The target is a GCN5-related N-acetyltransferase from Paenibacillaceae.

Target sequence: MEVVRSTDSSTIARLNKAVHDLHYSLFPEYFKAYNYEEINQFFQKLMADNTSNHYFYLLHESGQALGYILFEIKQYHESAFKKSFKSIYVHQLSIIKESQSKGLGTLLMDKVCEFALEHGIPKIELDYWVNNETAGRFYHKQGFKKYREFLYKDLT

Starting minibinder sequence: MMTIEELYEELYESMTSQNNVDKLYELLKKIKEQYPKNELAKELVRLVNSYISDIMNYGPRRRISEDELMEVLERIKELLEKMEQ

The two are predicted to dock like this:
Amino acid sequence: MEVVRSTDSSTIARLNKAVHDLHYSLFPEYFKAYNYEEINQFFQKLMADNTSNHYFYLLHESGQALGYILFEIKQYHESAFKKSFKSIYVHQLSIIKESQSKGLGTLLMDKVCEFALEHGIPKIELDYWVNNETAGRFYHKQGFKKYREFLYKDLT
Amino acid sequence: MMTIEELYEELYESMTSQNNVDKLYELLKKIKEQYPKNELAKELVRLVNSYISDIMNYGPRRRISEDELMEVLERIKELLEKMEQ
Repeated sequence: MEVVRSTDSSTIARLNKAVHDLHYSLFPEYFKAYNYEEINQFFQKLMADNTSNHYFYLLHESGQALGYILFEIKQYHESAFKKSFKSIYVHQLSIIKESQSKGLGTLLMDKVCEFALEHGIPKIELDYWVNNETAGRFYHKQGFKKYREFLYKDLT
Repeated sequence: MMTIEELYEELYESMTSQNNVDKLYELLKKIKEQYPKNELAKELVRLVNSYISDIMNYGPRRRISEDELMEVLERIKELLEKMEQ
């Protein structure tokens, strides 16, 4: 098992299908059906900008890519209301369907924790949709704690 | 060449709309061309790319509140003004 930084947008865009299809199935009113070309183009643009502070890591087993994680170094600047701070924000974590529930997500998250410590960043943040109970259990097991919620109310 | 005022107005319009990512990439290109070695411009580019990631990923339609977006826009304005000094 090897977790390495990558700029292979085409492989990452293929690996994205698992996490994308899950979100689409849970919230079809919010998410579009998977479109490889659009997703690959987004990743290419994000990777091409060296100042973006975005990082992609691939998980390989015997030369086969099985999943990836996308995270960002975020700097929150001081305002009238809030102190400044720095964190790692995990945007996406995807494992191919055939390899799920085998501890591979932990290997990717361990790399993010290692990266954060190496850069002196004391906090990792993320969000997930409450209906995604598997993600909720995984992040709880990884030691994440909830600190804010986003709520909606239908008026029709 | 766009003025600081023009850049801010276009960033403001593009960031107050959820579907203006292409315009944001266009503005980032212009900023990098006009200020190629400016450290404040690099910070500005990072802020805009972070906003793009907040709206282009699997989170809520906007991860930040209206107040938080106004804070980001105020920081952008500060950076633009300092880049001209």

All structures and binding changes here are computed predictions, not measurements.

## Candidate 1

The binder substitutions are p.Glu43Ser, p.Arg61Gln and p.Glu71Val. Glu43 hydrogen-bonds to target His77, Arg61 rests on target Tyr30, and Glu71 hydrogen-bonds to target Ser79. If you make all three, predicted binding falls sharply. No reliable pose emerges, so contacts cannot explain the loss.

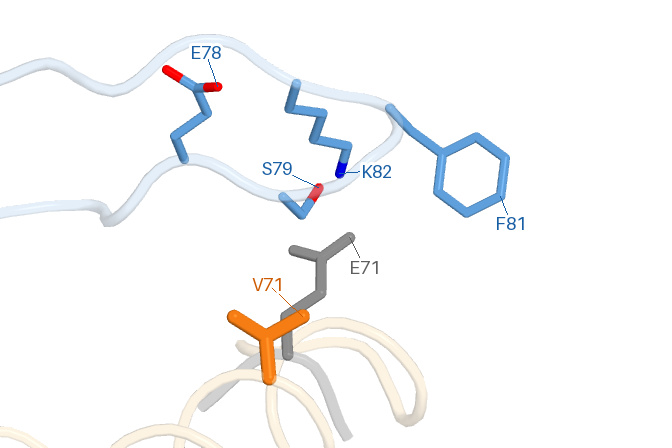
Binder p.Glu71Val, old side chain gray and new orange, with target Glu78, Ser79 and Lys82 in blue. Throughout, dashed lines are the polar contacts of just the one model drawn; the text counts only contacts that most of the models share.

## Candidate 2

Here p.Glu43Leu and p.Glu71Gln replace the same hydrogen-bonding glutamates, while p.Leu47Tyr enlarges a residue that grazes target His77. Against the parent sequence, the prediction is far worse. The binder cannot be placed with confidence. The glutamates may matter, but neither is changed alone.

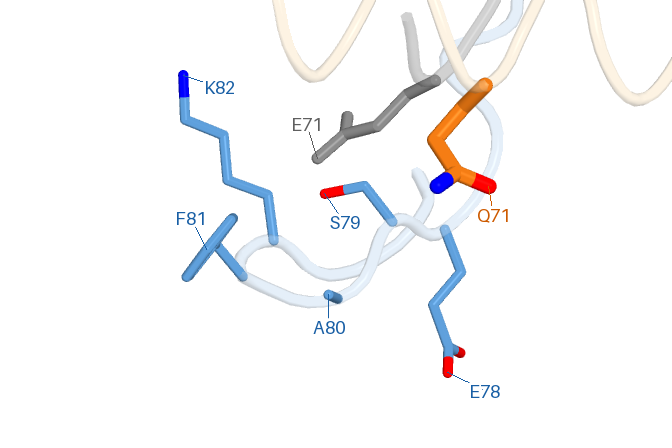
Binder p.Glu71Gln beside target Glu78, Ser79 and Lys82.

## Candidate 3

This candidate combines p.Lys32Glu, p.Arg46Ala and p.Tyr58Phe. Lys32 forms a salt bridge with target Asp49, Arg46 touches target Thr51, and Tyr58 hydrogen-bonds to target Asn16 and His20. Predicted binding trails far behind that of the parent sequence. The pose is unresolved, though an acid facing target Asp49 and the missing tyrosine hydroxyl are plausible costs.

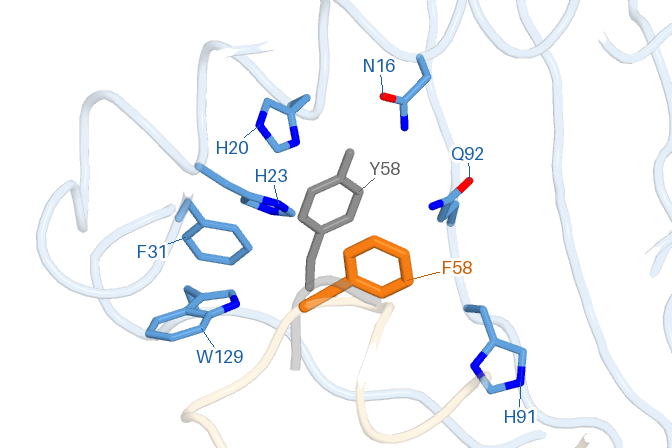
Binder p.Tyr58Phe among target Asn16, His20, Phe31 and Trp129.

## Candidate 4

The substitutions p.Arg46Leu, p.Pro60Gln and p.Glu68Ala alter, respectively, contacts with target Thr51 and Phe150 and salt bridges to target Lys82 and Arg148. If you make them together, expected binding drops steeply. Without a dependable pose, the cause stays open.

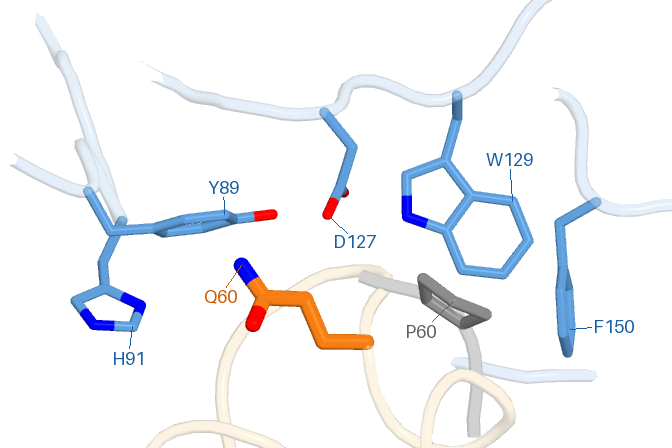
Binder p.Pro60Gln near target Trp129 and Phe150.

## Candidate 5

In binder helix 3, p.Ser53Thr and p.Asn57Leu replace hydrogen-bond partners of target His54 and Gln92, respectively. Against the parent sequence, the prediction is about equivalent, and neither is kept. Thr53 retains its bond, and both new side chains reach target Phe42. That packing may offset the lost bonds, which include those from binder Tyr58 to target Asn16 and His20.

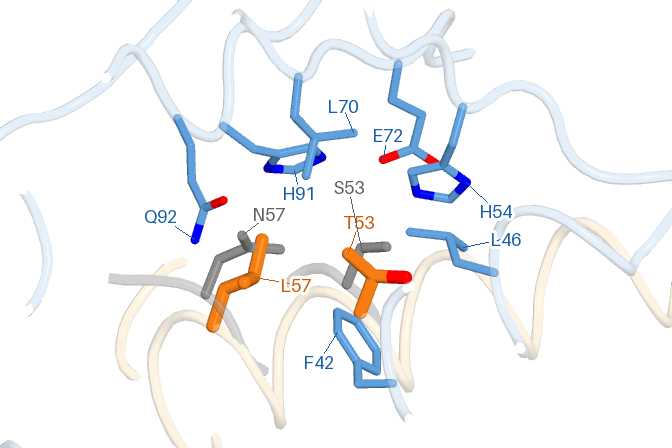
Binder p.Asn57Leu and p.Ser53Thr with target Phe42, His54, His91 and Gln92.

## Candidate 6

Now p.Asn57Leu comes with p.Tyr25Phe and p.Asn49Lys. Asn57 contacts target His91 and Gln92, Tyr25 leans on target Lys45, and Asn49 hydrogen-bonds to target Asp49. Predicted binding surpasses that of the parent sequence, and all three carry forward.

Phe25 packs against target Phe42, Lys45 and Leu46, and Leu57 against target Phe42 and His91. Lys49 hydrogen-bonds to the target backbone at Leu46, Ala48 and Thr51. The gain probably reflects better hydrophobic burial and an amine suited to carbonyls at a helix end, though the contributions cannot be separated.

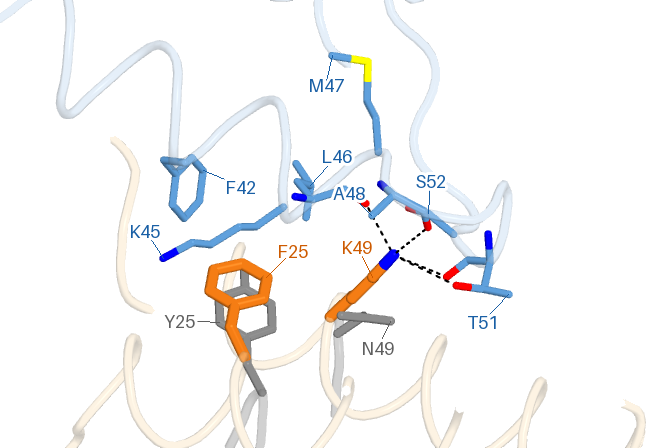
Binder p.Asn49Lys and p.Tyr25Phe against target Phe42, Lys45, Leu46, Ala48 and Thr51.

## Candidate 7

The pair p.Phe25Val and p.Leu57Met changes two residues lying against target Phe42. If you make both, modelled binding goes down sharply. Met57 keeps leucine's partners, but Val25 has no stable contact and the pose shifts. Valine is probably too short to reach the target helix.

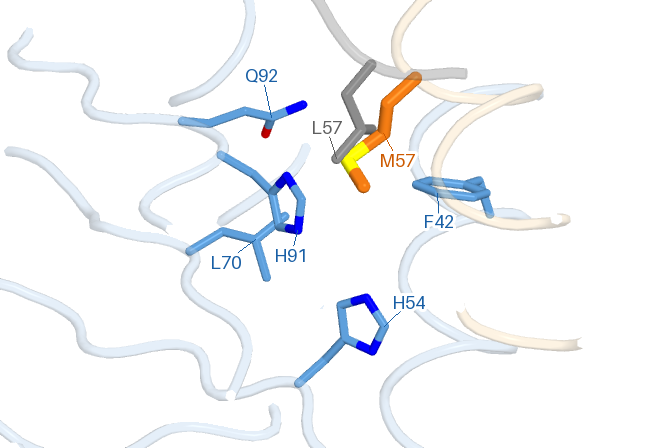
Binder p.Leu57Met beside target Phe42 and His91.

## Candidate 8

With p.Phe25Glu and p.Pro60Arg, charges replace the ring on target Phe42, Lys45 and Leu46 and the proline on target Phe150. Against the parent sequence, the prediction is far worse. Glu25 pairs with target Lys45, Arg60 finds no lasting partner, and the binder moves. A salt bridge seems a poor exchange for aromatic packing.

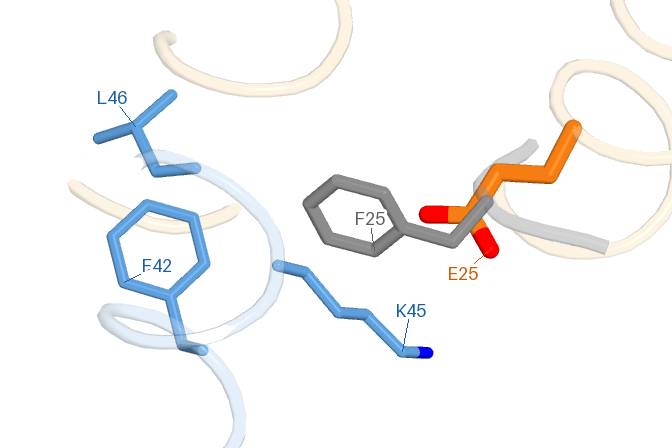
Binder p.Phe25Glu facing target Phe42, Lys45 and Leu46.

## Candidate 9

Here p.Lys32Phe replaces a salt-bridge partner of target Asp49, and p.Val45Ile enlarges a residue touching target Thr51. Predicted binding exceeds that of the parent sequence, and both are kept. Phe32 lies across target Asp49 and Thr51, while Ile45 stays on that threonine. Together they may cover this target loop more fully.

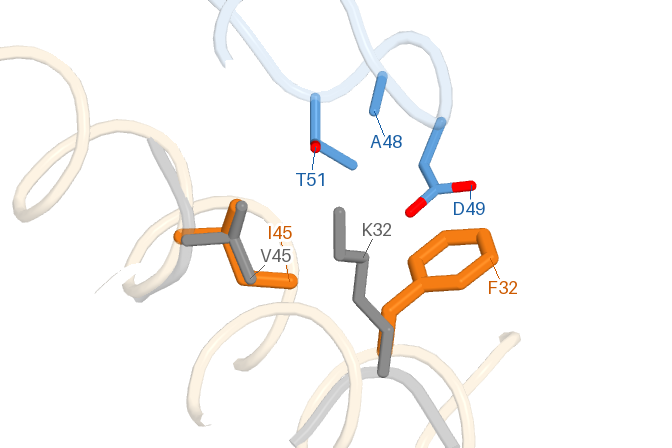
Binder p.Lys32Phe and p.Val45Ile over target Ala48, Asp49 and Thr51.

## Candidate 10

The substitutions are p.Asp22Asn, p.Phe25Leu and p.Lys42Arg. Asp22 pairs with target Lys45, Phe25 spans target Phe42, Lys45 and Leu46, and Lys42 touches target Thr51. If you make all three, predicted binding falls a long way. Leu25 reaches only target Lys45, while Asn22 and Arg42 merely brush the target. Lost packing and lost charge pairing could both contribute.

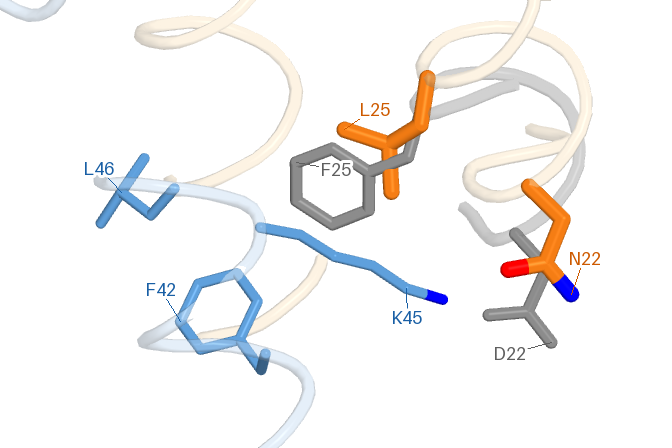
Binder p.Phe25Leu and p.Asp22Asn near target Phe42, Lys45 and Leu46.

## Candidate 11

This candidate carries p.Arg46His, p.Ser50Ala and p.Pro60Ala. Arg46 rests on target Thr51 and Ser52, Ser50 hydrogen-bonds to target Glu72 and Lys74, and Pro60 meets target Phe150. Against the parent sequence, the prediction is much worse. His46 keeps arginine's partners and adds target Asn53, but Ala50 loses the hydrogen bonds and Ala60 disengages. The missing serine hydroxyl is a plausible cause, though not isolated.

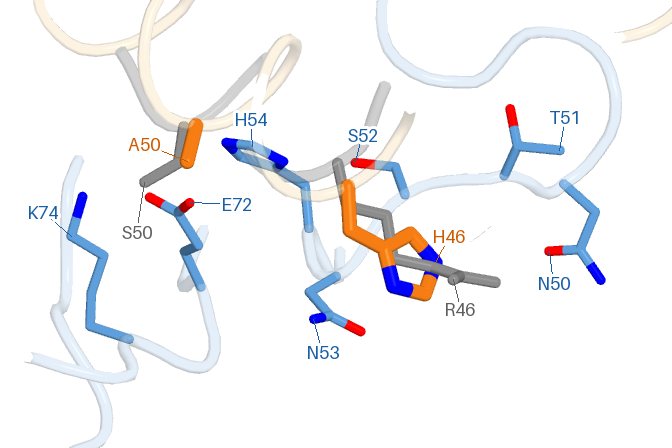
Binder p.Arg46His and p.Ser50Ala with target Thr51, Ser52, Asn53, Glu72 and Lys74.

## Candidate 12

The pair p.Arg46Asn and p.Lys49Asp replaces residues lying on target Thr51 and Ser52, including the lysine bonded to the target backbone. Computed binding lags far behind that of the parent sequence. The pose shifts: Asn46 meets target Asn53, binder Asp49 bonds to target His54, and binder Phe32 and Ile45 lose their loop contacts. Aspartate cannot donate hydrogen bonds to carbonyls, which likely helps release the loop.

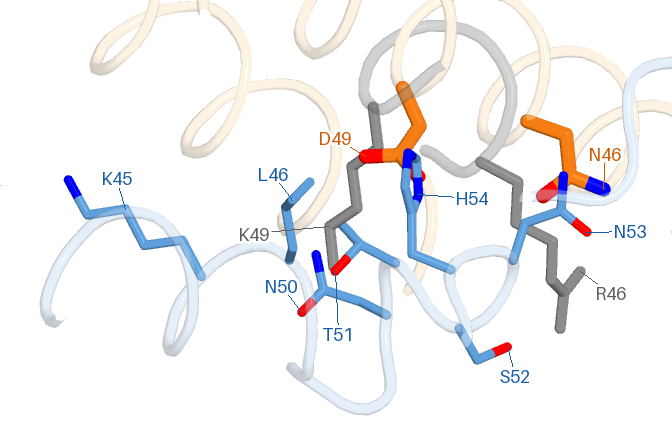
Binder p.Lys49Asp and p.Arg46Asn beside target Leu46, Thr51, Asn53 and His54.

## Candidate 13

Here p.Pro60Gly removes the ring touching target Phe150, and p.Val72Ile changes a helix 4 residue with no persistent target contact. If you make both, predicted binding stays about level, and the parent sequence stands. Neither new residue engages the target, suggesting that the proline contact is dispensable.

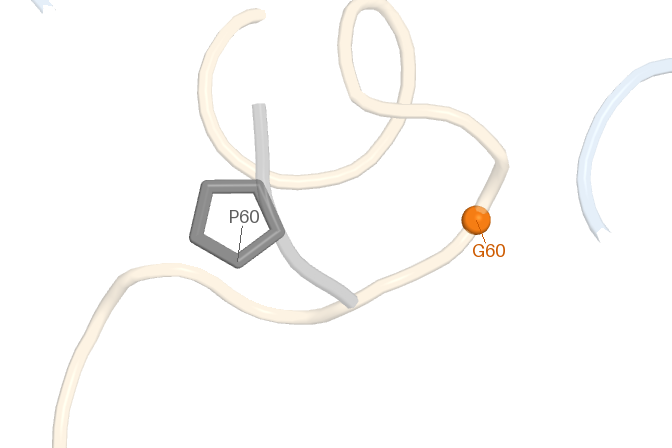
Binder p.Pro60Gly, with the old binder overlaid on the new pose and no target residue close enough to draw.

## Candidate 14

Now p.Val72Ile accompanies p.Met56Ala, which shortens a helix 3 residue resting on target Phe42. Against the parent sequence, the prediction is better, and both carry forward. Ala56 still touches target Phe42, binder Val21 joins it, and Ile72 remains without a steady partner. The smaller side chain may let the helices settle around that ring, although an indirect effect of Ile72 is possible.

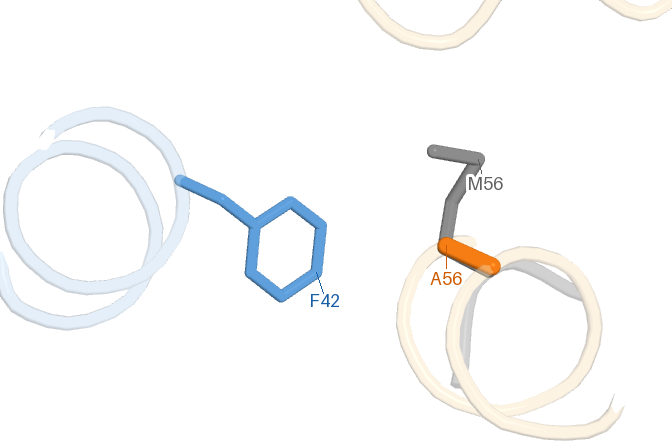
Binder p.Met56Ala against target Phe42.

## Candidate 15

The substitutions p.Ile45His and p.Arg75Ala alter one residue packed against target Thr51 and another skimming target His77. Predicted binding trails that of the parent sequence. His45 still touches the threonine, and Ala75 has no stable contact. Binder Lys49 loses its bond to the target Thr51 backbone, and binder Ser53 its bonds to target Glu72 and His91. The polar ring may seat helix 3 less well.

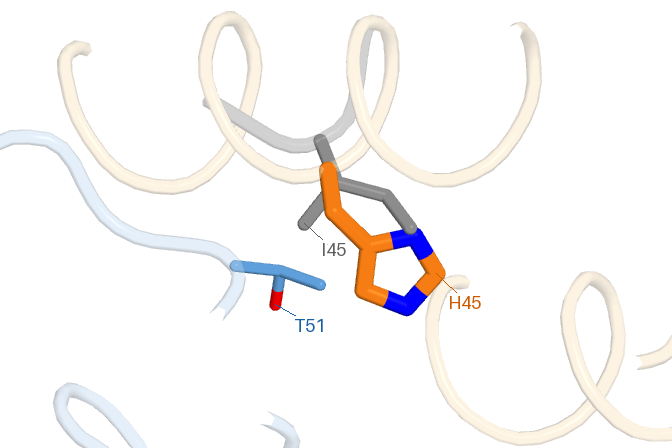
Binder p.Ile45His beside target Thr51.

## Candidate 16

This candidate combines p.Phe25Asp and p.Tyr58Asn. Phe25 covers target Phe42, Lys45 and Leu46, whereas Tyr58 by now only grazes target Phe31 and Trp129. If you make both, expected binding drops sharply. Asp25 forms a salt bridge with target Lys45, and Asn58 makes a backbone hydrogen bond with target Trp129. Lost aromatic packing at binder position 25 is again a likely cost.

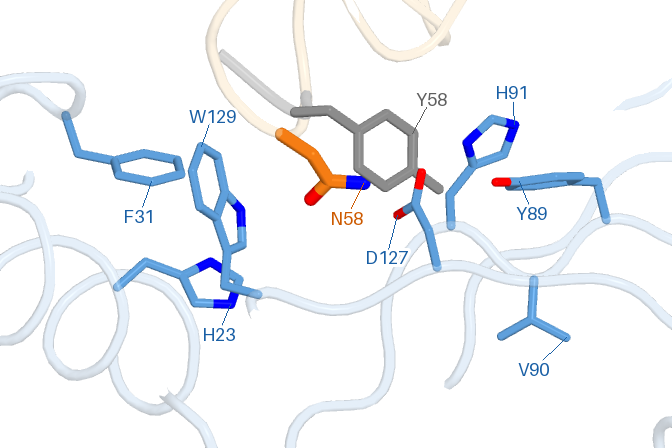
Binder p.Tyr58Asn among target His23, Phe31, His91 and Trp129.

## Candidate 17

Here p.Arg61His changes a loop residue now lacking a stable target contact, and p.Arg75Thr one that brushes target His77. Against the parent sequence, the prediction is roughly equivalent, and neither is kept. His61 packs against target Tyr30 and Trp129, Thr75 holds no contact, and binder Glu71 loses its bond to target Ser79. These changes may cancel or simply matter little.

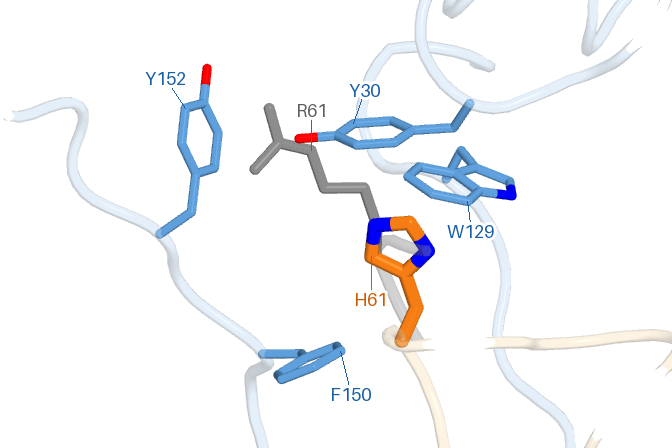
Binder p.Arg61His near target Tyr30 and Trp129.

## What the predictions favor

The best design is candidate 14, carrying p.Tyr25Phe, p.Lys32Phe, p.Val45Ile, p.Asn49Lys, p.Met56Ala, p.Asn57Leu and p.Val72Ile. Its interface is confidently modelled, and its predicted binding is far better than the starting design's.

Final sequence: MMTIEELYEELYESMTSQNNVDKLFELLKKIFEQYPKNELAKELIRLVKSYISDIALYGPRRRISEDELMEILERIKELLEKMEQ

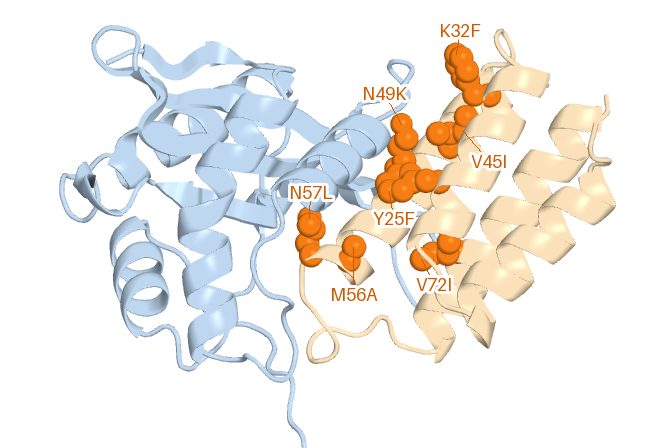
The final complex, target pale blue and binder pale orange, with side chains that differ from the start as orange spheres.

The predictions favor hydrophobic cover around target Phe42: binder Phe25, supported by Val21, Ile52, Leu57 and a small Ala56. At the target loop from Ala48 to Ser52, they favor binder Lys49 donating hydrogen bonds to the backbone, with nonpolar Phe32 and Ile45 alongside.

The target strands appear to suit small hydroxyl side chains, with binder Ser50 and Ser53 together bonding to target His54, Glu72, Lys74 and His91. Binder Asp54 and Glu68 add salt bridges to target Lys74 and Lys82, respectively. Binder positions 60 and 61 seem to tolerate some change.

The predictions argue against aliphatic or acidic residues at binder position 25, an acid at 49, removing the hydroxyl at 50, and replacing the glutamates at 43 and 71 together. Every candidate changes several residues, so these preferences remain inferences.